User: What is the target?

Expert: It is a DUF3124 domain-containing protein from Bradyrhizobium, possibly just one domain of it.

User: The binder is a nanobody, numbered sequentially along its chain.

Target: MTAVPAENLAVSGSFYVPVYSSVSMSQGRLRADFSVTLSVHNTSETKPLVLKRIAYFDTEGKPVESYLKAPIALKPFATIEVFIPISDVRGGTGANFVVDWAAAGEIAEPAVEALMVGSVGPGHYAFISQGRPIRIVGKN

Starting design: QVQLQESGGGLVQAGGSLRLSCAASGSISGFSDTTWYRQAPGKQREWVATMNFKGDPNYASSVEGRFTLSRDNAKNTVYLQMNSLKPEDTAVYYCNLLDVEGDYWGQGTQVTVSS

The two are predicted to dock like this:
């Protein structure tokens, strides 16, 4: 991670990422808890991507955590992750991330997703939730 | 729609203090981050400090210990208390408010620190 001057951040956008911290199974009698790995990928081969905020909200829409202290830059093709351990139940069953990014000018759209991993009895489960872009502000 | 108004800039001697205000009006999410940036003539705009949506402040190393963020939720205003000002702090200070609906900027307020 590197500190980045925020100068000339004319392009910005946001992703919403559904997160499944725990789900009901088997007619509602069992629950499966998951660890969560959010990954944010700079898909540009040439340009840095600035991350301004990574925010985590619970099932009720209440803020739980902010994972960045300052804006950071991802180098071309670099990735950052945020990990939520299986024991962290603050998010509940329908949590989410909001990821706010920016760039100096036109840039390839970031790839944003969450990986859930867990087990119930002998079964092991892993699945991905794709981030959805919810706001893109062009060059201003 | 959010509109931002910075105020509190001016001319001050080195070692002095100023308090900047960033007042927001319009429909504001309860989950916004407020950030101060500054830009000196001929220089790149640099990050100064952020009050995140949880109310936690974070500061650039160049200002930590001298600048303090605070927030008045009733007025939707974030303050930047700037103490022990140096000529190097001379810049236009910009307020930025970020939420999921927008990335909003104020017009800037000039701070000039004379030696």
């Amino acid at each position: 991670m590197t500190a980045v001057p925020a100068e000339n951040l004319a392009v910005s956008g946001s992703f919403y990422v559904p997160v499944y911290s725990s789900v009901s199974m088997s007619q509602g009698r069992l629950r499966a808890d998951f660890s969560v790995t959010l990954s944010v990928h700079n898909t540009s081969e040439t340009k840095p991507l600035v991350l301004k905020r990574i925010a985590y909200f619970d099932t009720e829409g209440k803020p739980v955590e902010s994972y960045l202290k300052a804006p950071i830059a991802l180098k071309p093709f670099a990735t950052i992750e945020v990990f939520i351990p299986i024991s962290d139940v603050r998010g509940g069953t329908g949590a989410n991330f909001v990821v706010d990014w920016a760039a100096a000018g036109e840039i390839a759209e970031p790839a944003v997703e969450a990986l859930m991993v867990g087990s119930v009895g002998p079964g092991h489960y892993a699945f991905i939730s794709q981030g959805r872009p919810i706001r893109i502000v062009g060059k201003n | 729609q959010v509109q931002l108004q910075e105020s509190g800039g001016g001319l001050v001697q080195a070692g002095g203090s100023l308090r900047l205000s960033c007042a927001a009006s319009g429909s504001i999410s309860g989950f916004s981050d407020t950030t101060w940036y500054r830009q000196a003539p001929g220089k790149q705009r640099e990050w100064v400090a952020t009050m995140n949506f949880k109310g936690d402040p974070n500061y650039a190393s160049s200002v930590e210990g001298r600048f303090t963020l605070s927030r008045d939720n009733a007025k939707n205003t974030v303050y930047l208390q700037m103490n022990s000002l140096k000529p190097e702090d001379t810049a236009v200070y910009y307020c930025n408010l970020l939420d999921v609906e927008g990335d909003y900027w104020g017009q800037g307020t000039q701070v000039t620190v004379s030696s």

Where is the site?

Expert: It spans target strands carrying Lys52, Arg53, Phe57, Val64, Glu65, Asp100 and Arg135, and loops carrying Pro63 and Lys69 to Pro71. All structures and binding effects here are computed estimates, not measurements.

User: In the first trial, does the F53Y variant bind less well than the starting design?

Expert: Yes, far less well, by prediction. Phe53 in the binder's CDR2 rests against the target's Arg53, Ala55, Pro63 and Ser66. Tyrosine yields no reliable pose, perhaps because its hydroxyl lacks room.

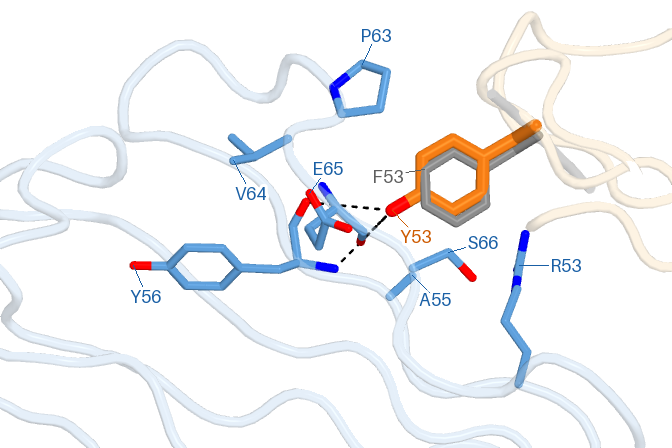
F53Y near target Arg53, Ala55, Pro63 and Ser66, with the old side chain gray, the new orange and target residues blue. Only one of the repeated predictions is pictured each time, with dashes for its possible hydrogen bonds; a bond that most other predictions lack is treated as absent in the text.

User: Would N96G be a step backward?

Expert: Yes, predicted binding worsens. Asn96 in CDR3 only grazes the target's Lys52. Glycine makes no lasting contact, and binder Leu98 loses target Asp100, so the asparagine may help support the loop.

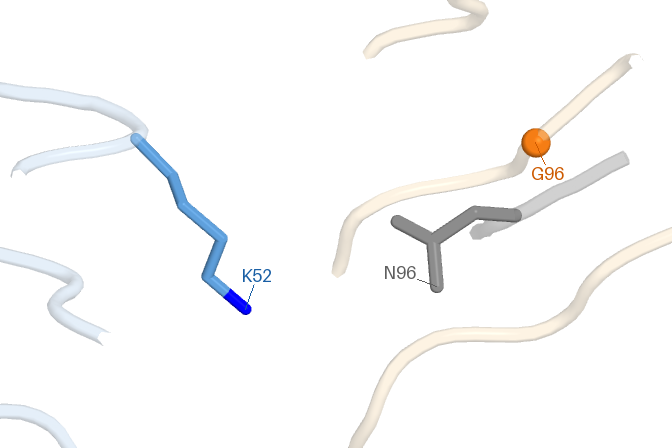
N96G near target Lys52.

User: Does K54N with L98D lose or gain affinity?

Expert: It loses much predicted affinity. Binder Lys54, in CDR2, hydrogen-bonds to the target's Val64 backbone and forms a salt bridge with Glu65, while binder Leu98 lies against target Lys52 and Asp100. The variant has no dependable pose. An aspartate might be repelled by Asp100, but either mutation could be responsible.

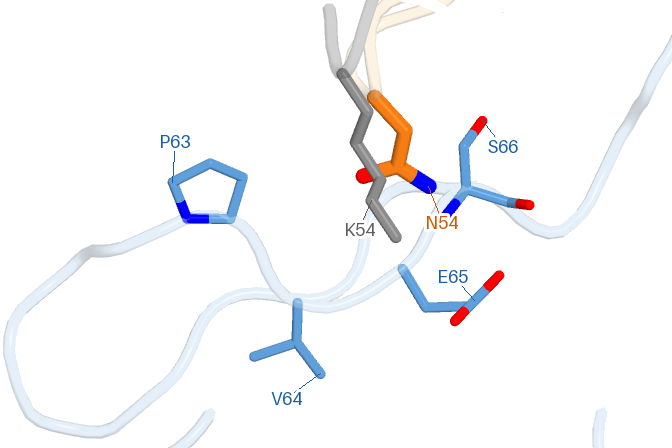
K54N, laid onto the earlier design's pose, near target Pro63 to Ser66.

User: Pick the word for binding with I28V and F31N: stronger or weaker?

Expert: Stronger, as modelled, making this the running best. In CDR1, neither Ile28 nor Val28 steadily touches the target. Asn31 keeps the phenylalanine's backbone hydrogen bond to target Arg53 and its contact with Phe57, but loses Pro63. The contacts explain neither the gain nor which mutation brings it.

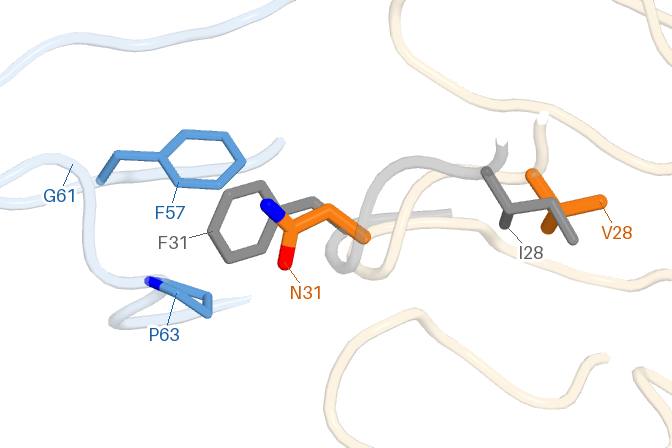
F31N and I28V, with target Phe57, Gly61 and Pro63.

User: Claim: the D99N variant and the running best bind about equally. True or false?

Expert: False; it is predicted to bind better, and D99N carries forward. In the running best, CDR3's Asp99 only brushes target Arg53 and Arg135. Asn99 brushes these and target Asp100. Removing a negative charge near that aspartate may help.

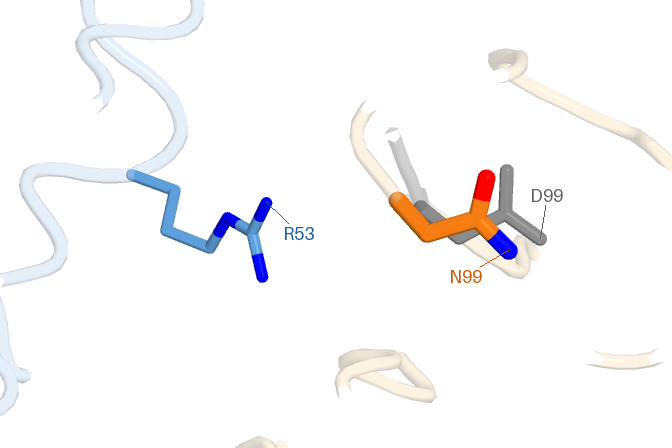
D99N near target Arg53.

User: Does the L98Y variant bind less well than the running best?

Expert: Yes, computed binding is far weaker. Tyrosine keeps the leucine's contacts with target Lys52, Arg53 and Asp100, even adding a hydrogen bond to Asp100. However, binder Asp33, Gln44 and Trp47 lose packing against target Arg53, Glu7 and Pro71, respectively. The bulky ring may shift the whole nanobody.

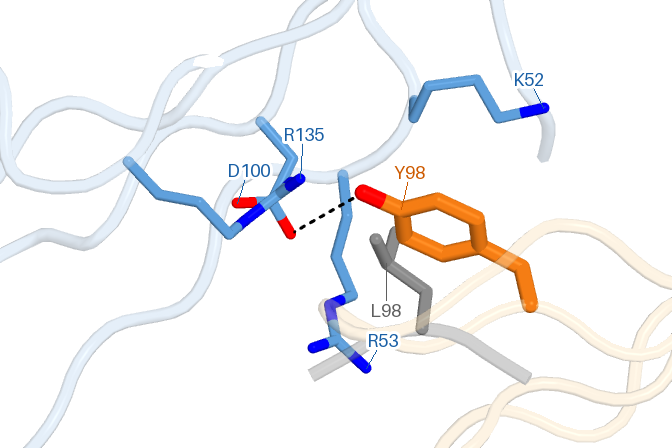
L98Y near target Lys52, Arg53, Asp100 and Arg135.

User: Would T50A together with L98Y be a step backward?

Expert: Yes, a large one in the prediction. In CDR2, Thr50 has no persistent contact, and Ala50 just reaches target Lys69. Binder Tyr98 meets target Lys52 and Asp100 but not Arg53, and binder Gln44 again loses target Glu7. Since L98Y alone also fares badly, tyrosine is the likely cause.

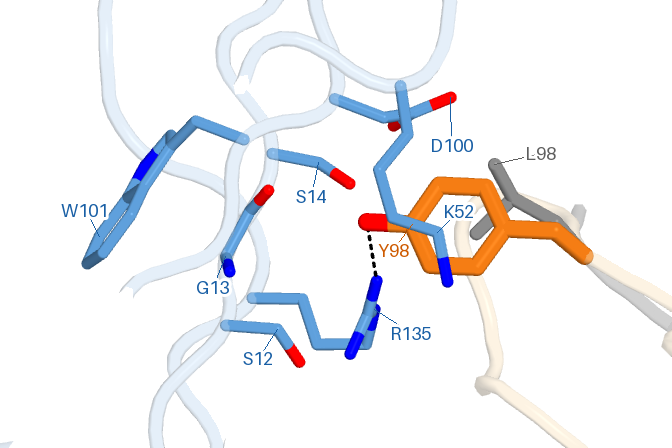
L98Y near target Ser14, Lys52, Asp100 and Arg135.

User: Does F53L with K54L lose or gain affinity?

Expert: It gains predicted affinity and becomes the running best. Binder Leu53 keeps target Ala55, Phe57 and Pro63, giving up Arg53 and Ser66. Binder Leu54 loses the lysine's hydrogen bond and salt bridge but lies along target Pro63, Val64 and Glu65. Binder Gln44 loses target Glu7 here too. Two leucines may suit this partly nonpolar patch, though their contributions cannot be separated.

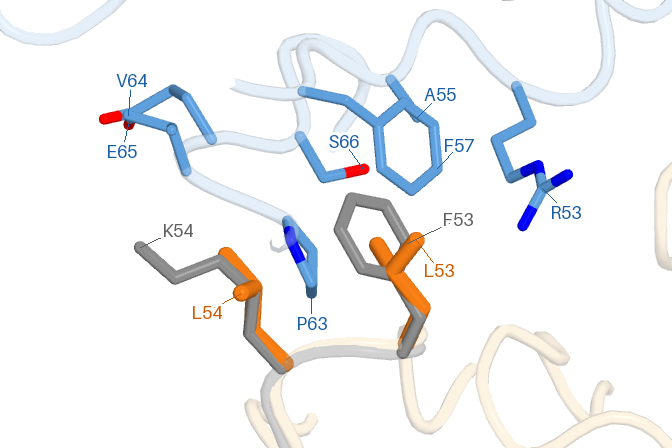
F53L and K54L near target Ala55, Phe57 and Pro63 to Ser66.

User: With N31Y and L54I, is binding stronger or weaker?

Expert: Weaker, by prediction. Binder Tyr31 keeps the asparagine's contacts and adds target Pro63. Binder Ile54 retains Pro63 but loses target Val64 and Glu65. Branching close to the backbone may fit poorly, but neither mutation is isolated.

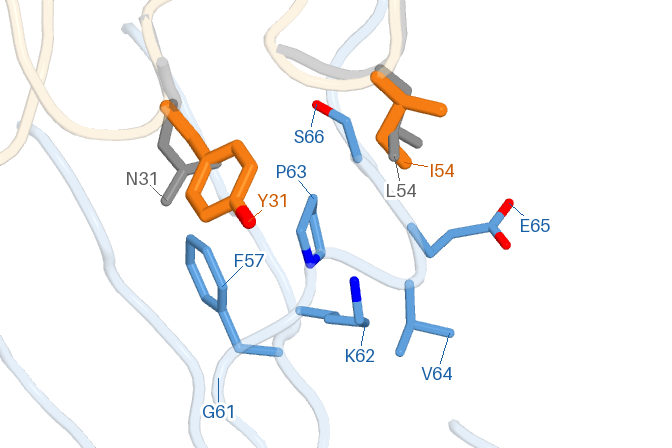
N31Y and L54I near target Phe57 and Pro63 to Ser66.

User: Claim: the L54P variant and the running best bind about equally. True or false?

Expert: False; predicted binding is far worse. Leucine's fit along target Pro63 to Glu65 gives way to an uncertain pose. Proline restricts the backbone and lacks an amide hydrogen, so it may distort CDR2.

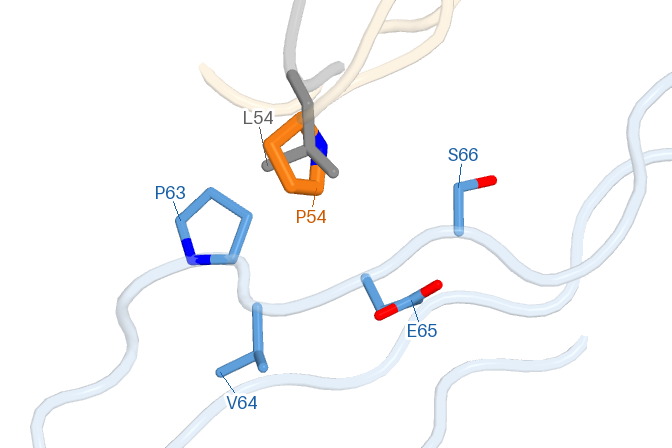
L54P near target Pro63 to Ser66.

User: Does the variant with L54F and N58D bind less well than the running best?

Expert: Yes, much less well, as modelled. Binder Phe54 adds target Ser66 to the leucine's contacts, and binder Asp58 touches target Lys69 as asparagine does, without a salt bridge. Meanwhile binder Asn52 loses target Ser66, and binder Leu53 loses target Ala55. The ring may crowd its neighbors, though N58D could contribute.

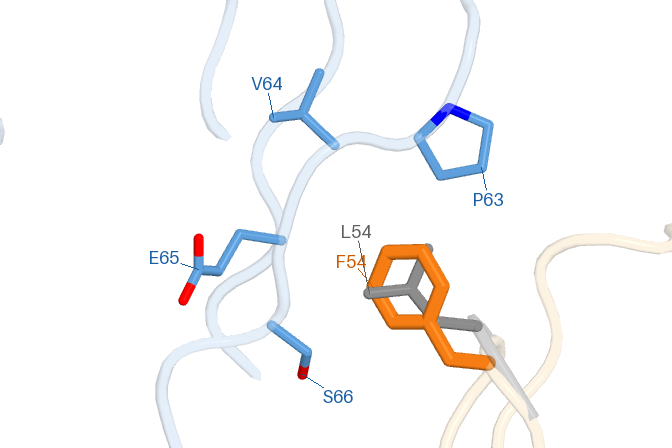
L54F near target Pro63 to Ser66.

User: Would L98Q be a step backward?

Expert: Yes, expected binding worsens. Glutamine hydrogen-bonds to target Lys52 and still touches Asp100, but loses leucine's packing against Lys52 and Arg53. Covering the nonpolar stems of those side chains seems worth more than the new bond.

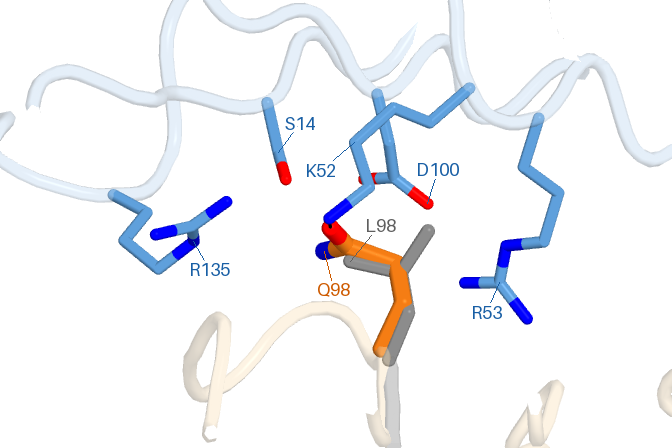
L98Q near target Lys52, Arg53 and Asp100.

User: Does L54H lose or gain affinity?

Expert: It suffers a large predicted loss. Histidine touches target Pro63, Val64 and Glu65 just as leucine does, but binder Leu53 loses target Ala55. That also happens with Phe54, suggesting that a ring here displaces its neighbor.

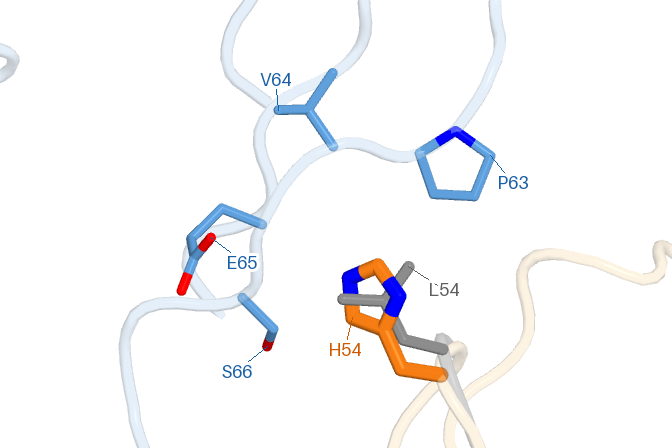
L54H near target Pro63 to Ser66.

User: Pick the word for L54M: stronger or weaker?

Expert: Neither; predicted binding is about equal, so binder Leu54 stays. Methionine covers the same target residues, Pro63 to Glu65, probably because it too is nonpolar, ring-free and unbranched near the backbone.

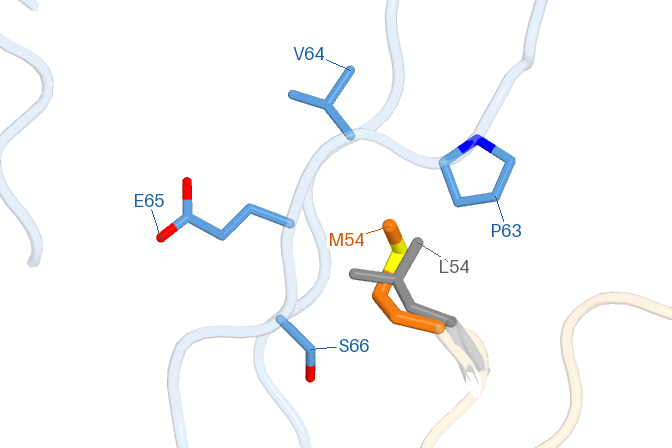
L54M near target Pro63 to Ser66.

User: Claim: the variant with S32A and V100Y binds about as well as the running best. True or false?

Expert: False; computed binding is worse. CDR1's Ala32 skims target Arg53, as serine does. CDR3's Tyr100 keeps valine's packing against target Val98 and Ile134 and its backbone hydrogen bond to Arg135. However, binder Asn96 loses the hydrogen bond it now makes to target Lys52. The larger ring may nudge CDR3, but S32A cannot be ruled out.

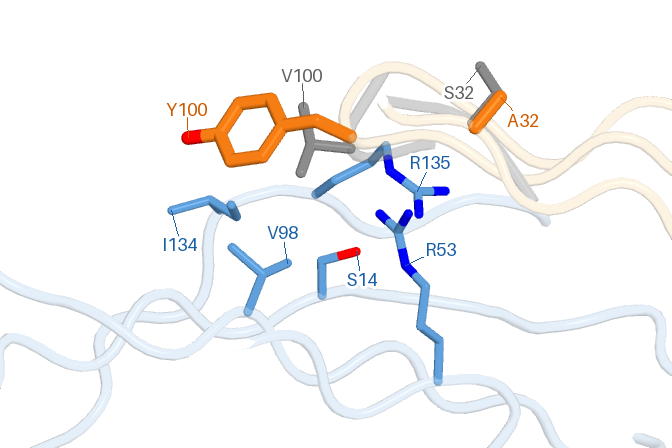
V100Y and S32A, with target Arg53, Val98, Ile134 and Arg135.

User: Which design is best overall?

Expert: The one carrying I28V, F31N, F53L, K54L and D99N. It is predicted to bind far better than the start, with a confidently modelled interface.

Its sequence: QVQLQESGGGLVQAGGSLRLSCAASGSVSGNSDTTWYRQAPGKQREWVATMNLLGDPNYASSVEGRFTLSRDNAKNTVYLQMNSLKPEDTAVYYCNLLNVEGDYWGQGTQVTVSS

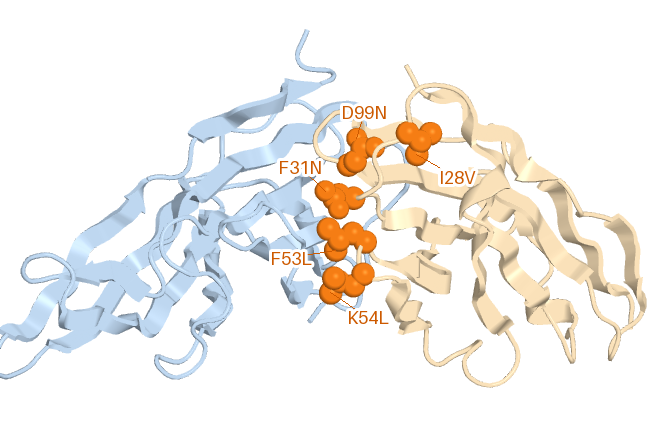
The final complex, with the target pale blue, the binder pale orange and side chains that differ from the start as orange spheres.

User: What does this target want from a binder?

Expert: The predictions favor medium-sized nonpolar side chains in CDR2: leucine at binder position 53 against target Ala55, Phe57 and Pro63, and leucine or methionine at 54 along target Pro63 to Glu65. In CDR3, they favor Leu98 over target Lys52, Arg53 and Asp100, with Asn96 and a neutral Asn99 nearby.

The best design also keeps salt bridges from binder Asp33 to target Arg53 and binder Asp103 to target Lys52. Binder Asn31 and Val100 make backbone hydrogen bonds to target Arg53 and Arg135, respectively, and framework Trp47 rests on target Ala70 and Pro71.

The predictions disfavor tyrosine at binder position 53 or 98, glutamine at 98, glycine at 96, and proline or histidine at 54. Isoleucine and phenylalanine at 54 and tyrosine at 100 are suspect, but appear only alongside other mutations. Here, fitting without disturbing neighbors seems to matter more than adding a hydrogen bond.